Editing a minibinder against the damage-inducible protein DinB

The target is the damage-inducible protein DinB from Alphaproteobacteria.

Target sequence: MLLAADHVRLLARYNAWQNAQVMRAVDGVSLKLLTEDHGAFFGSILGTLNHILWADRLWLHRFGAKVATPEGSMEASTTLTPTGAAWSAERFATDGALRLWARDLHSIDLTGDLRWFSAVKGAEVSRPMALCVTHFFNHQTHHRGQVHAMLTRAGLPAPVTDLVFMPEEAQ

Starting binder sequence: GEEELLEKRERLLDALSELFIKVLMGGEDYEEAFEEFLEKASEIVSEEELEEFLEEAKEYFKAMEKVVEERNR

Predicted complex (target, then binder):
């Protein structure tokens, strides 16, 4: 399985570009609206945003980025940050950690296996690094799609998602 | 030219990211991390260029300051 480091850097910039738009969309929005259950898999806008943030920190830690494992379980991930403002600050820091990790990444780092202890399996798991990094970005996009739908339903601005419209300064 | 401007902006963003990581994920003192950021930024751009960058980033700083304020209670 092959994955180029430059592709990872592109996806890291896309991730930050998407999150910056979400940060603007939720800025000044009431906590009541952000935590309102819209029937999404993780319920609410903030709950879903928190889950993505939780998962991203866990994977970044596994990748060797300078990121501590997130507090709490996956089940508690929806409450990782208590407010939209806290989420925005924590998300920006995490996007920075991802971008700095990707900046220093070499394509050879993506050809081996990643190993971690799986609580679900009760054992060490080994998977191709390229698969894990691909899953990382795919997971983000999947749940950001749920956030996009909730933002639109709530009458809030939704991100421009098409990568081909990403400005040069975001790259 | 344009390439140089993009490179300076990327270096500033790297420095800003380091500040946020240190404070929000590393538990470091905000005032100390901010001074380190200013030192790095002064090596990259002029004072006027830095003020413009900080204005663009003001919402991120506002969010971080709220988190730090809550932690100090």
């Amino acid at each position: 399985m092959l994955l180029a480091a430059d592709h990872v850097r592109l996806l890291a910039r896309y991730n930050a570009w998407q999150n910056a738009q979400v940060m603007r969309a939720v800025d000044g929005v009431s906590l009541k609206l952000l935590t309102e259950d819209h029937g999404a898999f993780f319920g609410s806008i903030l709950g879903t945003l928190n889950h993505i943030l939780w998962a991203d920190r866990l994977w970044l830690h596994r990748f060797g980025a300078k990121v501590a494992t997130p507090e709490g379980s996956m089940e508690a991930s929806t409450t990782l940050t208590p407010t939209g403002a806290a989420w925005s600050a924590e998300r920006f820091a995490t996007d920075g950690a991802l971008r700095l990790w990707a900046r220093d990444l070499h394509s050879i780092d993506l050809t081996g296996d990643l190993r971690w202890f799986s609580a679900v399996k009760g054992a060490e798991v080994s998977r191709p690094m390229a698969l894990c990094v691909t899953h990382f970005f795919n997971h983000q996009t999947h749940h950001r799609g749920q956030v996009h739908a909730m933002l639109t339903r709530a009458g809030l601005p939704a991100p421009v998602t098409d990568l081909v419209f990403m400005p040069e300064e975001a790259q | 030219g344009e390439e140089e401007l993009l490179e300076k902006r990327e270096r500033l963003l790297d420095a800003l990211s380091e500040l946020f990581i240190k404070v929000l994920m590393g538990g470091e003192d905000y005032e100390e991390a901010f001074e380190e950021f200013l030192e790095k930024a002064s090596e990259i751009v002029s004072e006027e260029e830095l003020e413009e960058f900080l204005e663009e980033a003001k919402e991120y700083f506002k969010a971080m300051e709220k988190v730090v304020e809550e932690r100090n209670r």

The structures are models, and every effect on binding described here comes from a calculation, not an experiment.

Round 1 makes the edit L24Y in the binder's first helix, where the leucine lies against target A89, E90 and A93. The variant comes out far behind in the prediction. Tyrosine touches the same three residues, so the contacts do not explain the loss, though its hydroxyl may sit poorly on a patch built largely of alanine.

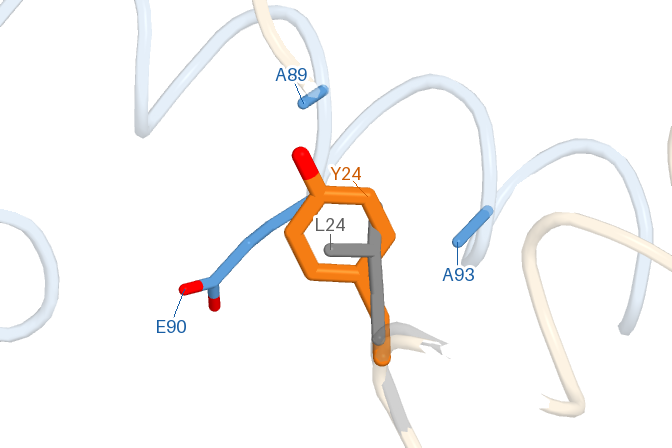
L24Y beside target A89, E90 and A93, with the old side chain in gray, the new one in orange and the target's residues in blue. In every panel, a dashed line is a polar contact in that particular model; the description keeps to bonds found in a majority of the models.

Round 2 tries I21R, one turn back along that helix, where the isoleucine rests on target A97. This is predicted to destabilize the complex severely. The arginine only grazes target K66 and A93, and binder L13 and S17 lose their hydrogen bonds to target R99. A long, charged side chain is probably a poor cover for a small nonpolar spot, particularly with a target lysine nearby.

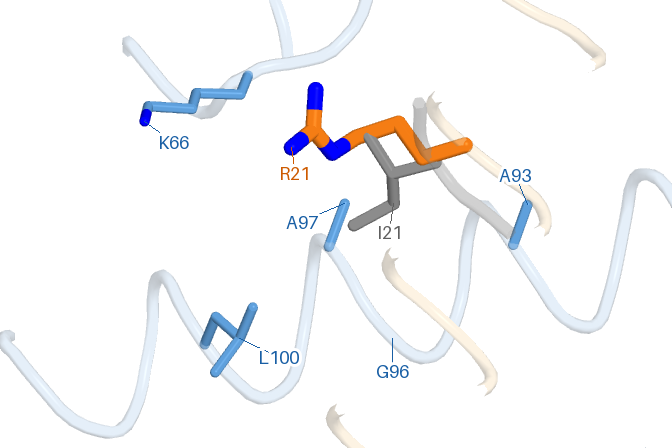
I21R with target K66, A93, G96, A97 and L100.

In round 3, M25S replaces a binder methionine that touches target V67 and A93. The prediction puts it well behind the parent sequence. Serine makes no lasting contact, and neighboring binder L24 slips off target A93. It is likely too short and too polar to fill the space between the target's helix and the loop carrying its V67.

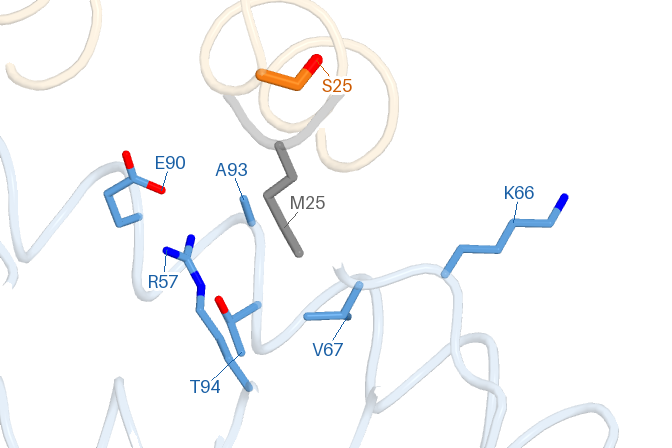
M25S with target R57, K66, V67, E90, A93 and T94.

Round 4 combines L6N/M64E. Binder L6, early in the first helix, lies against target E169, while M64 in the third helix just brushes target A89. The pair is predicted to be strongly destabilizing, and the model can no longer place the binder with confidence. Both edits trade a hydrophobic side chain for a polar one, but their effects cannot be separated.

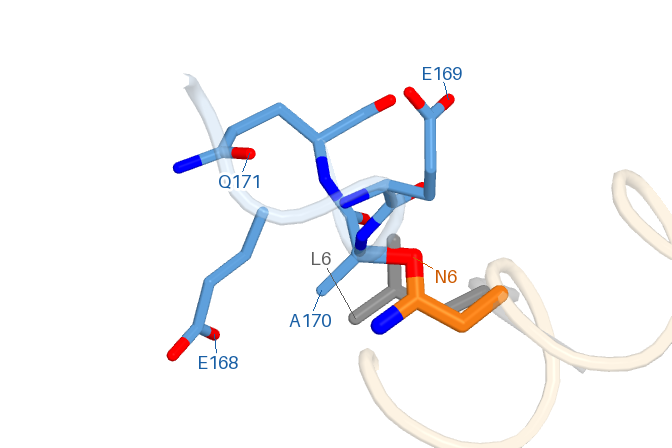
L6N with target E168, E169, A170 and Q171.

Round 5 brings D14V/K66L. In the first helix, binder D14 forms salt bridges with target R99 and R103 and touches L100; the binder's K66, in the third, makes only glancing contact with target A85. The variant falls far behind in the prediction, with no reliable docked arrangement. A short nonpolar valine may be a poor partner for two arginines, although the leucine could share the blame.

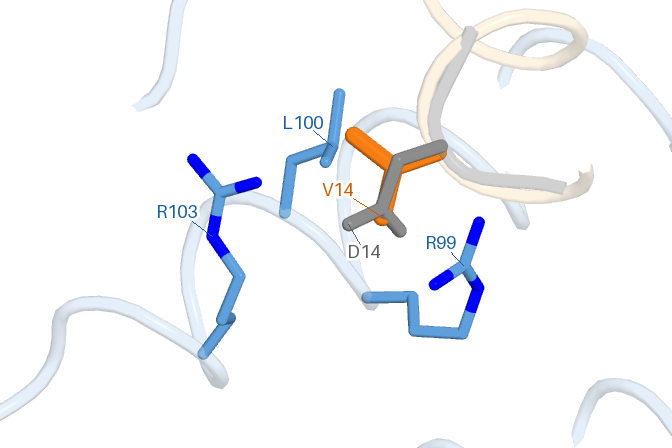
D14V, with the variant laid onto the earlier design's pose, beside target R99, L100 and R103.

Round 6 returns to the binder methionine on target V67 and A93 with M25W. This one comes out ahead in the prediction. Tryptophan keeps both contacts and extends to target R57, A68 and T94, while binder F20 picks up target A89, although binder L13 and L24 give up some packing. The broad indole ring seems to fill the space between loop and helix that serine left empty. M25W is carried into the parent sequence.

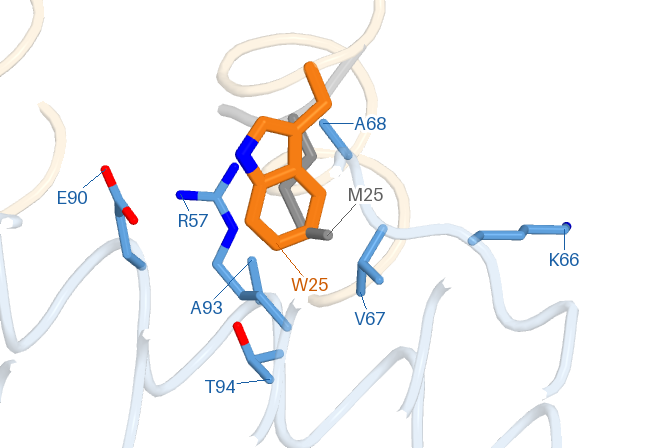
M25W with target R57, K66, V67, A68, E90, A93 and T94.

Round 7 tests E10Y/L24K, both in the first helix. Binder E10 touches target Q171, and L24 now rests on target E90. A large destabilization of the complex is predicted. The tyrosine hydrogen bonds to the backbone of target E168 and A170, and the lysine pairs with target E90 but also approaches the like charge of R57. Binder F20 comes off target A89 and A93, and W25 off T94, so the new polar contacts apparently fail to pay for the lost packing.

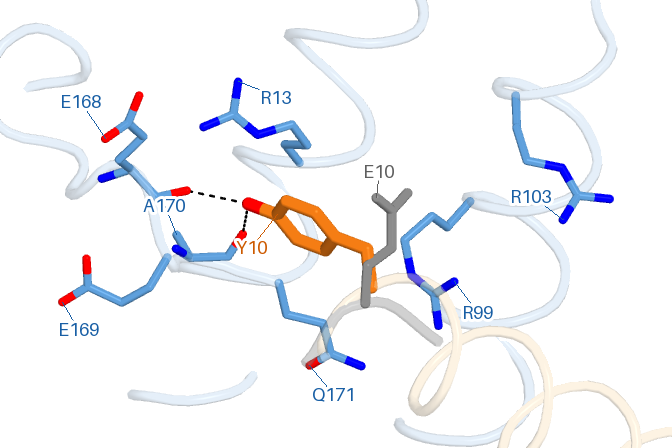
E10Y with target R99, R103 and the stretch from E168 to Q171.

Round 8 pairs W25Y/K62R. The binder tryptophan spans target R57, V67, A68, A93 and T94, whereas K62 in the third helix has no consistent partner. The variant comes out behind in the prediction. Tyrosine hydrogen bonds to target R57 and E90, and the arginine forms a salt bridge with target D27, but the other tryptophan contacts vanish and binder S17, F20 and I21 all lose packing. Reduced nonpolar coverage is a plausible cause, though neither edit is isolated.

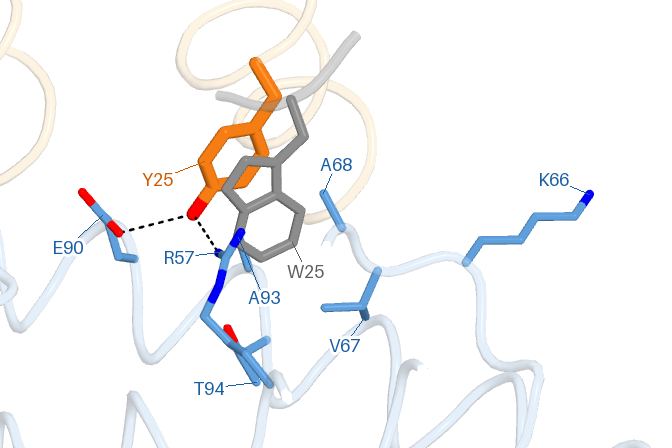
W25Y with target R57, K66, V67, A68, E90, A93 and T94.

Round 9 makes the single edit F20L, at a first-helix ring that covers target A89, F92 and A93. The complex is predicted to be much less stable. Leucine keeps F92 and A93 but misses A89, and binder L24 loses target E90; a few new contacts elsewhere do not compensate. The flat ring probably fits against target F92 and its flanking alanines in a way a smaller, branched side chain cannot.

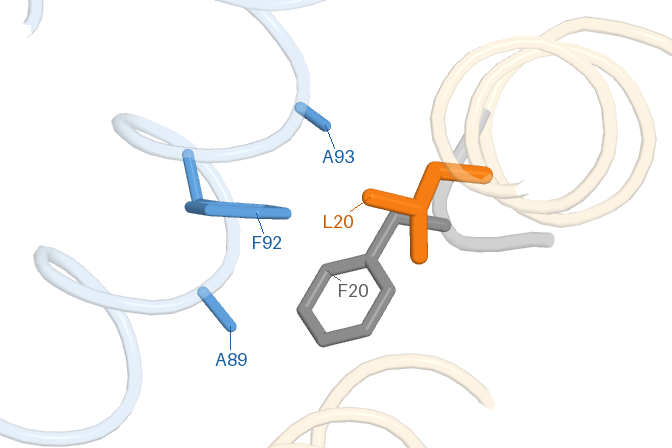
F20L with target A89, F92 and A93.

In round 10 the edits are L24A/Y60Q. Binder L24 touches target E90, and Y60 in the third helix lies on target M23 and F92. Together they trail the parent sequence in the prediction. Alanine hardly reaches target A93, glutamine keeps F92 but not M23, and binder F20 loses target A89. Thinner packing at either site could be responsible.

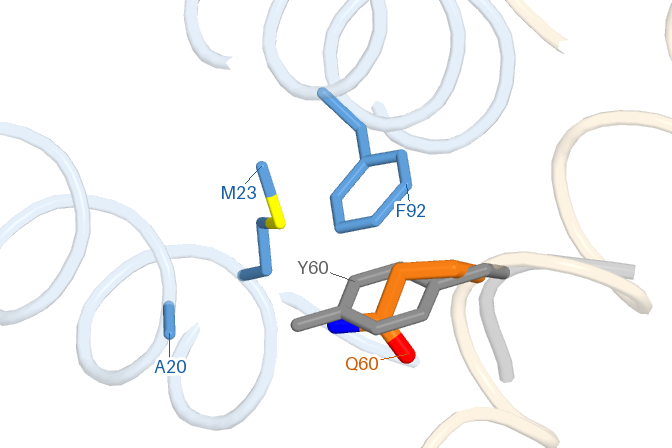
Y60Q with target A20, M23 and F92.

Round 11 tries F20Y/K62R, changing the binder ring over target A89, F92 and A93 along with the unpartnered lysine. This is predicted to destabilize the complex heavily. Tyrosine retains all three contacts and the arginine again pairs with target D27, so the contacts offer no explanation. Burying a hydroxyl may be costly, but K62R, never tested alone, cannot be ruled out.

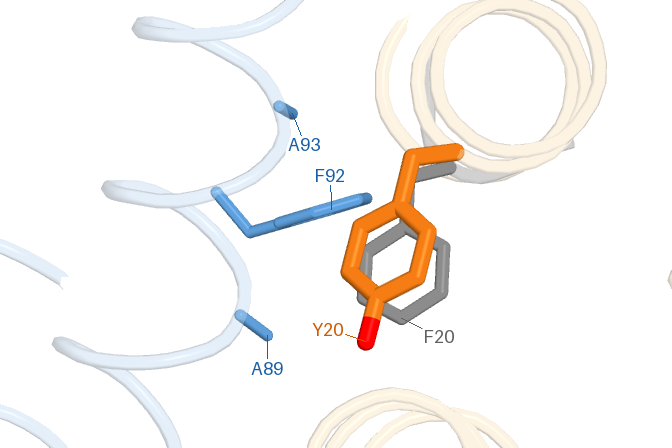
F20Y with target A89, F92 and A93.

Round 12 applies D14A/W25D, to the binder aspartate that pairs with target R99 and R103 and the tryptophan lying between the target's loop and helix. The prediction leaves this variant far behind, and without a trustworthy placement on the target. Two well-connected side chains are cut short at once, and an acid near target V67 and A93 probably suits that nonpolar surface badly.

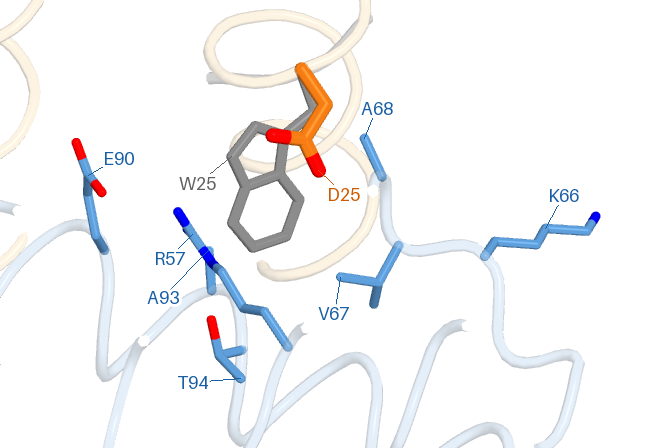
W25D with target R57, K66, V67, A68, E90, A93 and T94.

Round 13 makes L24F, at the binder leucine resting on target E90. Predicted stability is essentially unchanged, and the parent sequence stays as it is. Phenylalanine covers target A89, E90 and A93, but binder F20 loses A89, so the gain may be partly a trade between neighbors. Since a ring fits here, the hydroxyl looks the likelier problem in round 1, although that parent still had M25.

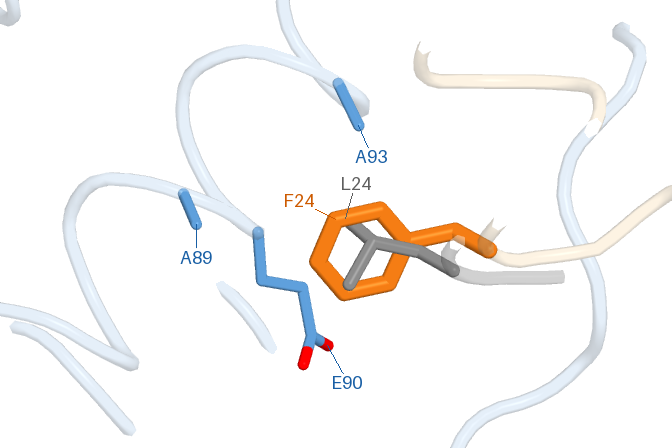
L24F with target A89, E90 and A93.

Round 14 changes two neighbors in the third helix, E59F/Y60P. Binder E59 sits close to the like-charged target D27, and Y60 touches target M23 and F92. The pair is predicted to stabilize the complex. Phenylalanine lies against target R24 and D27, proline keeps only F92, and binder K62 now settles onto target D27, while binder S17 loses its hydrogen bond to target R99. Swapping charge repulsion for packing is a reasonable explanation, but proline tends to bend a helix and may help seat this one, so the credit stays with the pair. Both edits enter the parent sequence.

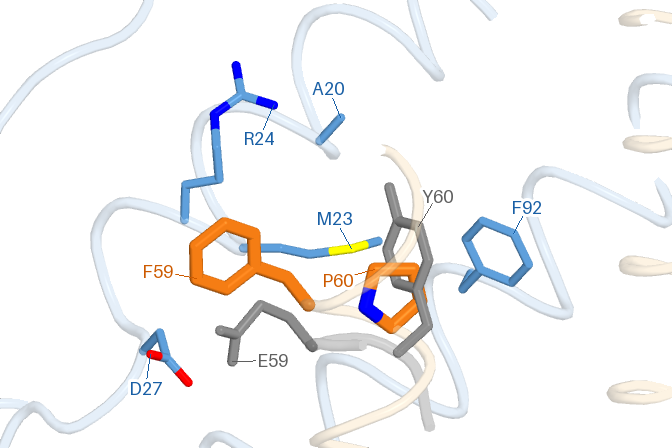
E59F/Y60P with target A20, M23, R24, D27 and F92.

Round 15 tests D14E/F34K. Binder D14 engages target R99, L100 and R103, while F34 in the second helix has no regular contact with the target. The variant draws level in the prediction and is not kept. Glutamate holds on to L100 and the R103 salt bridge but not R99, and the lysine stays clear of the interface. Pairing with both arginines therefore seems unnecessary.

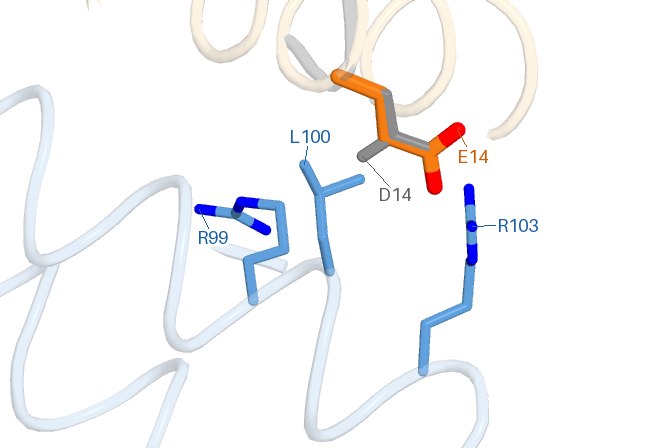
D14E with target R99, L100 and R103.

Round 16 tries D14S/K62E, at the binder aspartate beside the two target arginines and the binder lysine that now forms a salt bridge with target D27. It comes out behind in the prediction. Serine scarcely contacts target L100 and R103, and the glutamate puts a negative charge back beside D27. Either the lost contacts or the renewed repulsion could account for the drop.

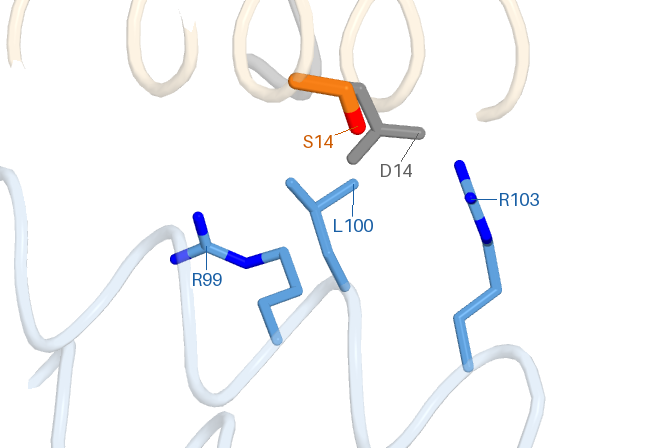
D14S with target R99, L100 and R103.

Round 17 makes L13Y/D14Y. Binder L13 touches target F92, R99 and Q171, with a backbone hydrogen bond to R99, and D14 has its two salt bridges. The prediction shows no real change, so the parent sequence stands. Y13 lies on target F92, G96 and R99, and Y14 on R99, L100 and R103. Those salt bridges are gone, as is one between binder E18 and target K66, which suggests that aromatic packing against the arginines can stand in for charge pairing.

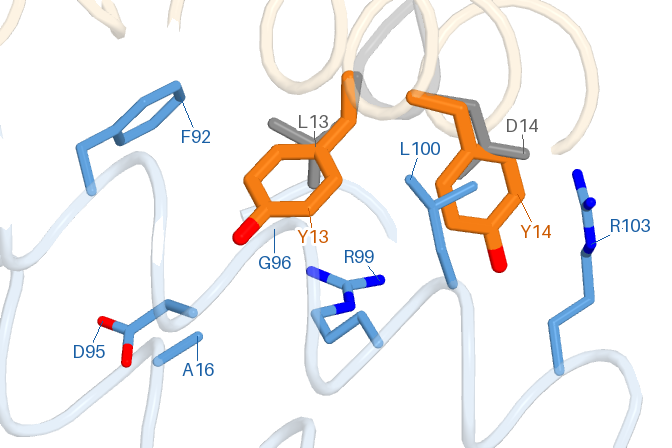
L13Y/D14Y with target F92, G96, R99, L100 and R103.

The best design overall carries M25W/E59F/Y60P. It comes out far ahead of the starting binder in the prediction, and its interface is modelled with confidence.

Final binder sequence: GEEELLEKRERLLDALSELFIKVLWGGEDYEEAFEEFLEKASEIVSEEELEEFLEEAKFPFKAMEKVVEERNR

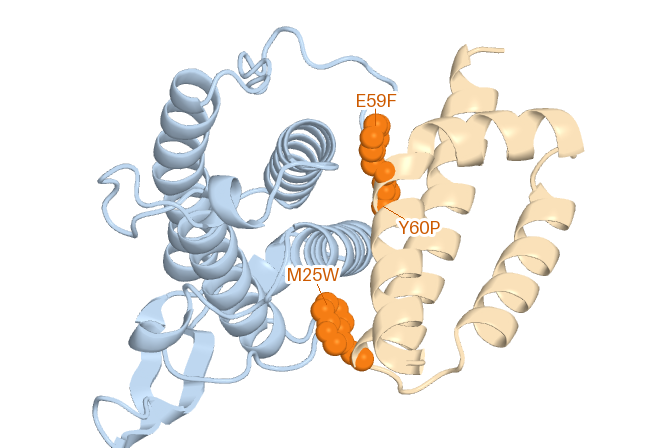
The whole final complex, with the target in pale blue, the binder in pale orange and the side chains that differ from the start as orange spheres.

The predictions favor a binder that lays a largely nonpolar face along the target helix from A89 to R103. The clearest preferences are at binder positions 20, 21 and 25: phenylalanine over target F92 and its flanking alanines, a hydrophobic side chain such as isoleucine on target A97, and tryptophan reaching across to the loop at target V67 and A68. Binder position 24 accepts leucine or phenylalanine. Smaller, charged or hydroxyl-bearing replacements at these four positions all fare worse, though several were tried only alongside other edits.

Toward target R99, L100 and R103, the predictions favor an acid at binder position 14 or tyrosines at both 13 and 14; variants with alanine, serine or valine at 14 all fall behind, each with a second edit. Near target R24 and D27, they favor phenylalanine at binder position 59 together with proline at 60, with lysine retained at 62. The things to avoid are an acid facing target D27 and new hydrogen bonds or salt bridges bought at the expense of the central packing.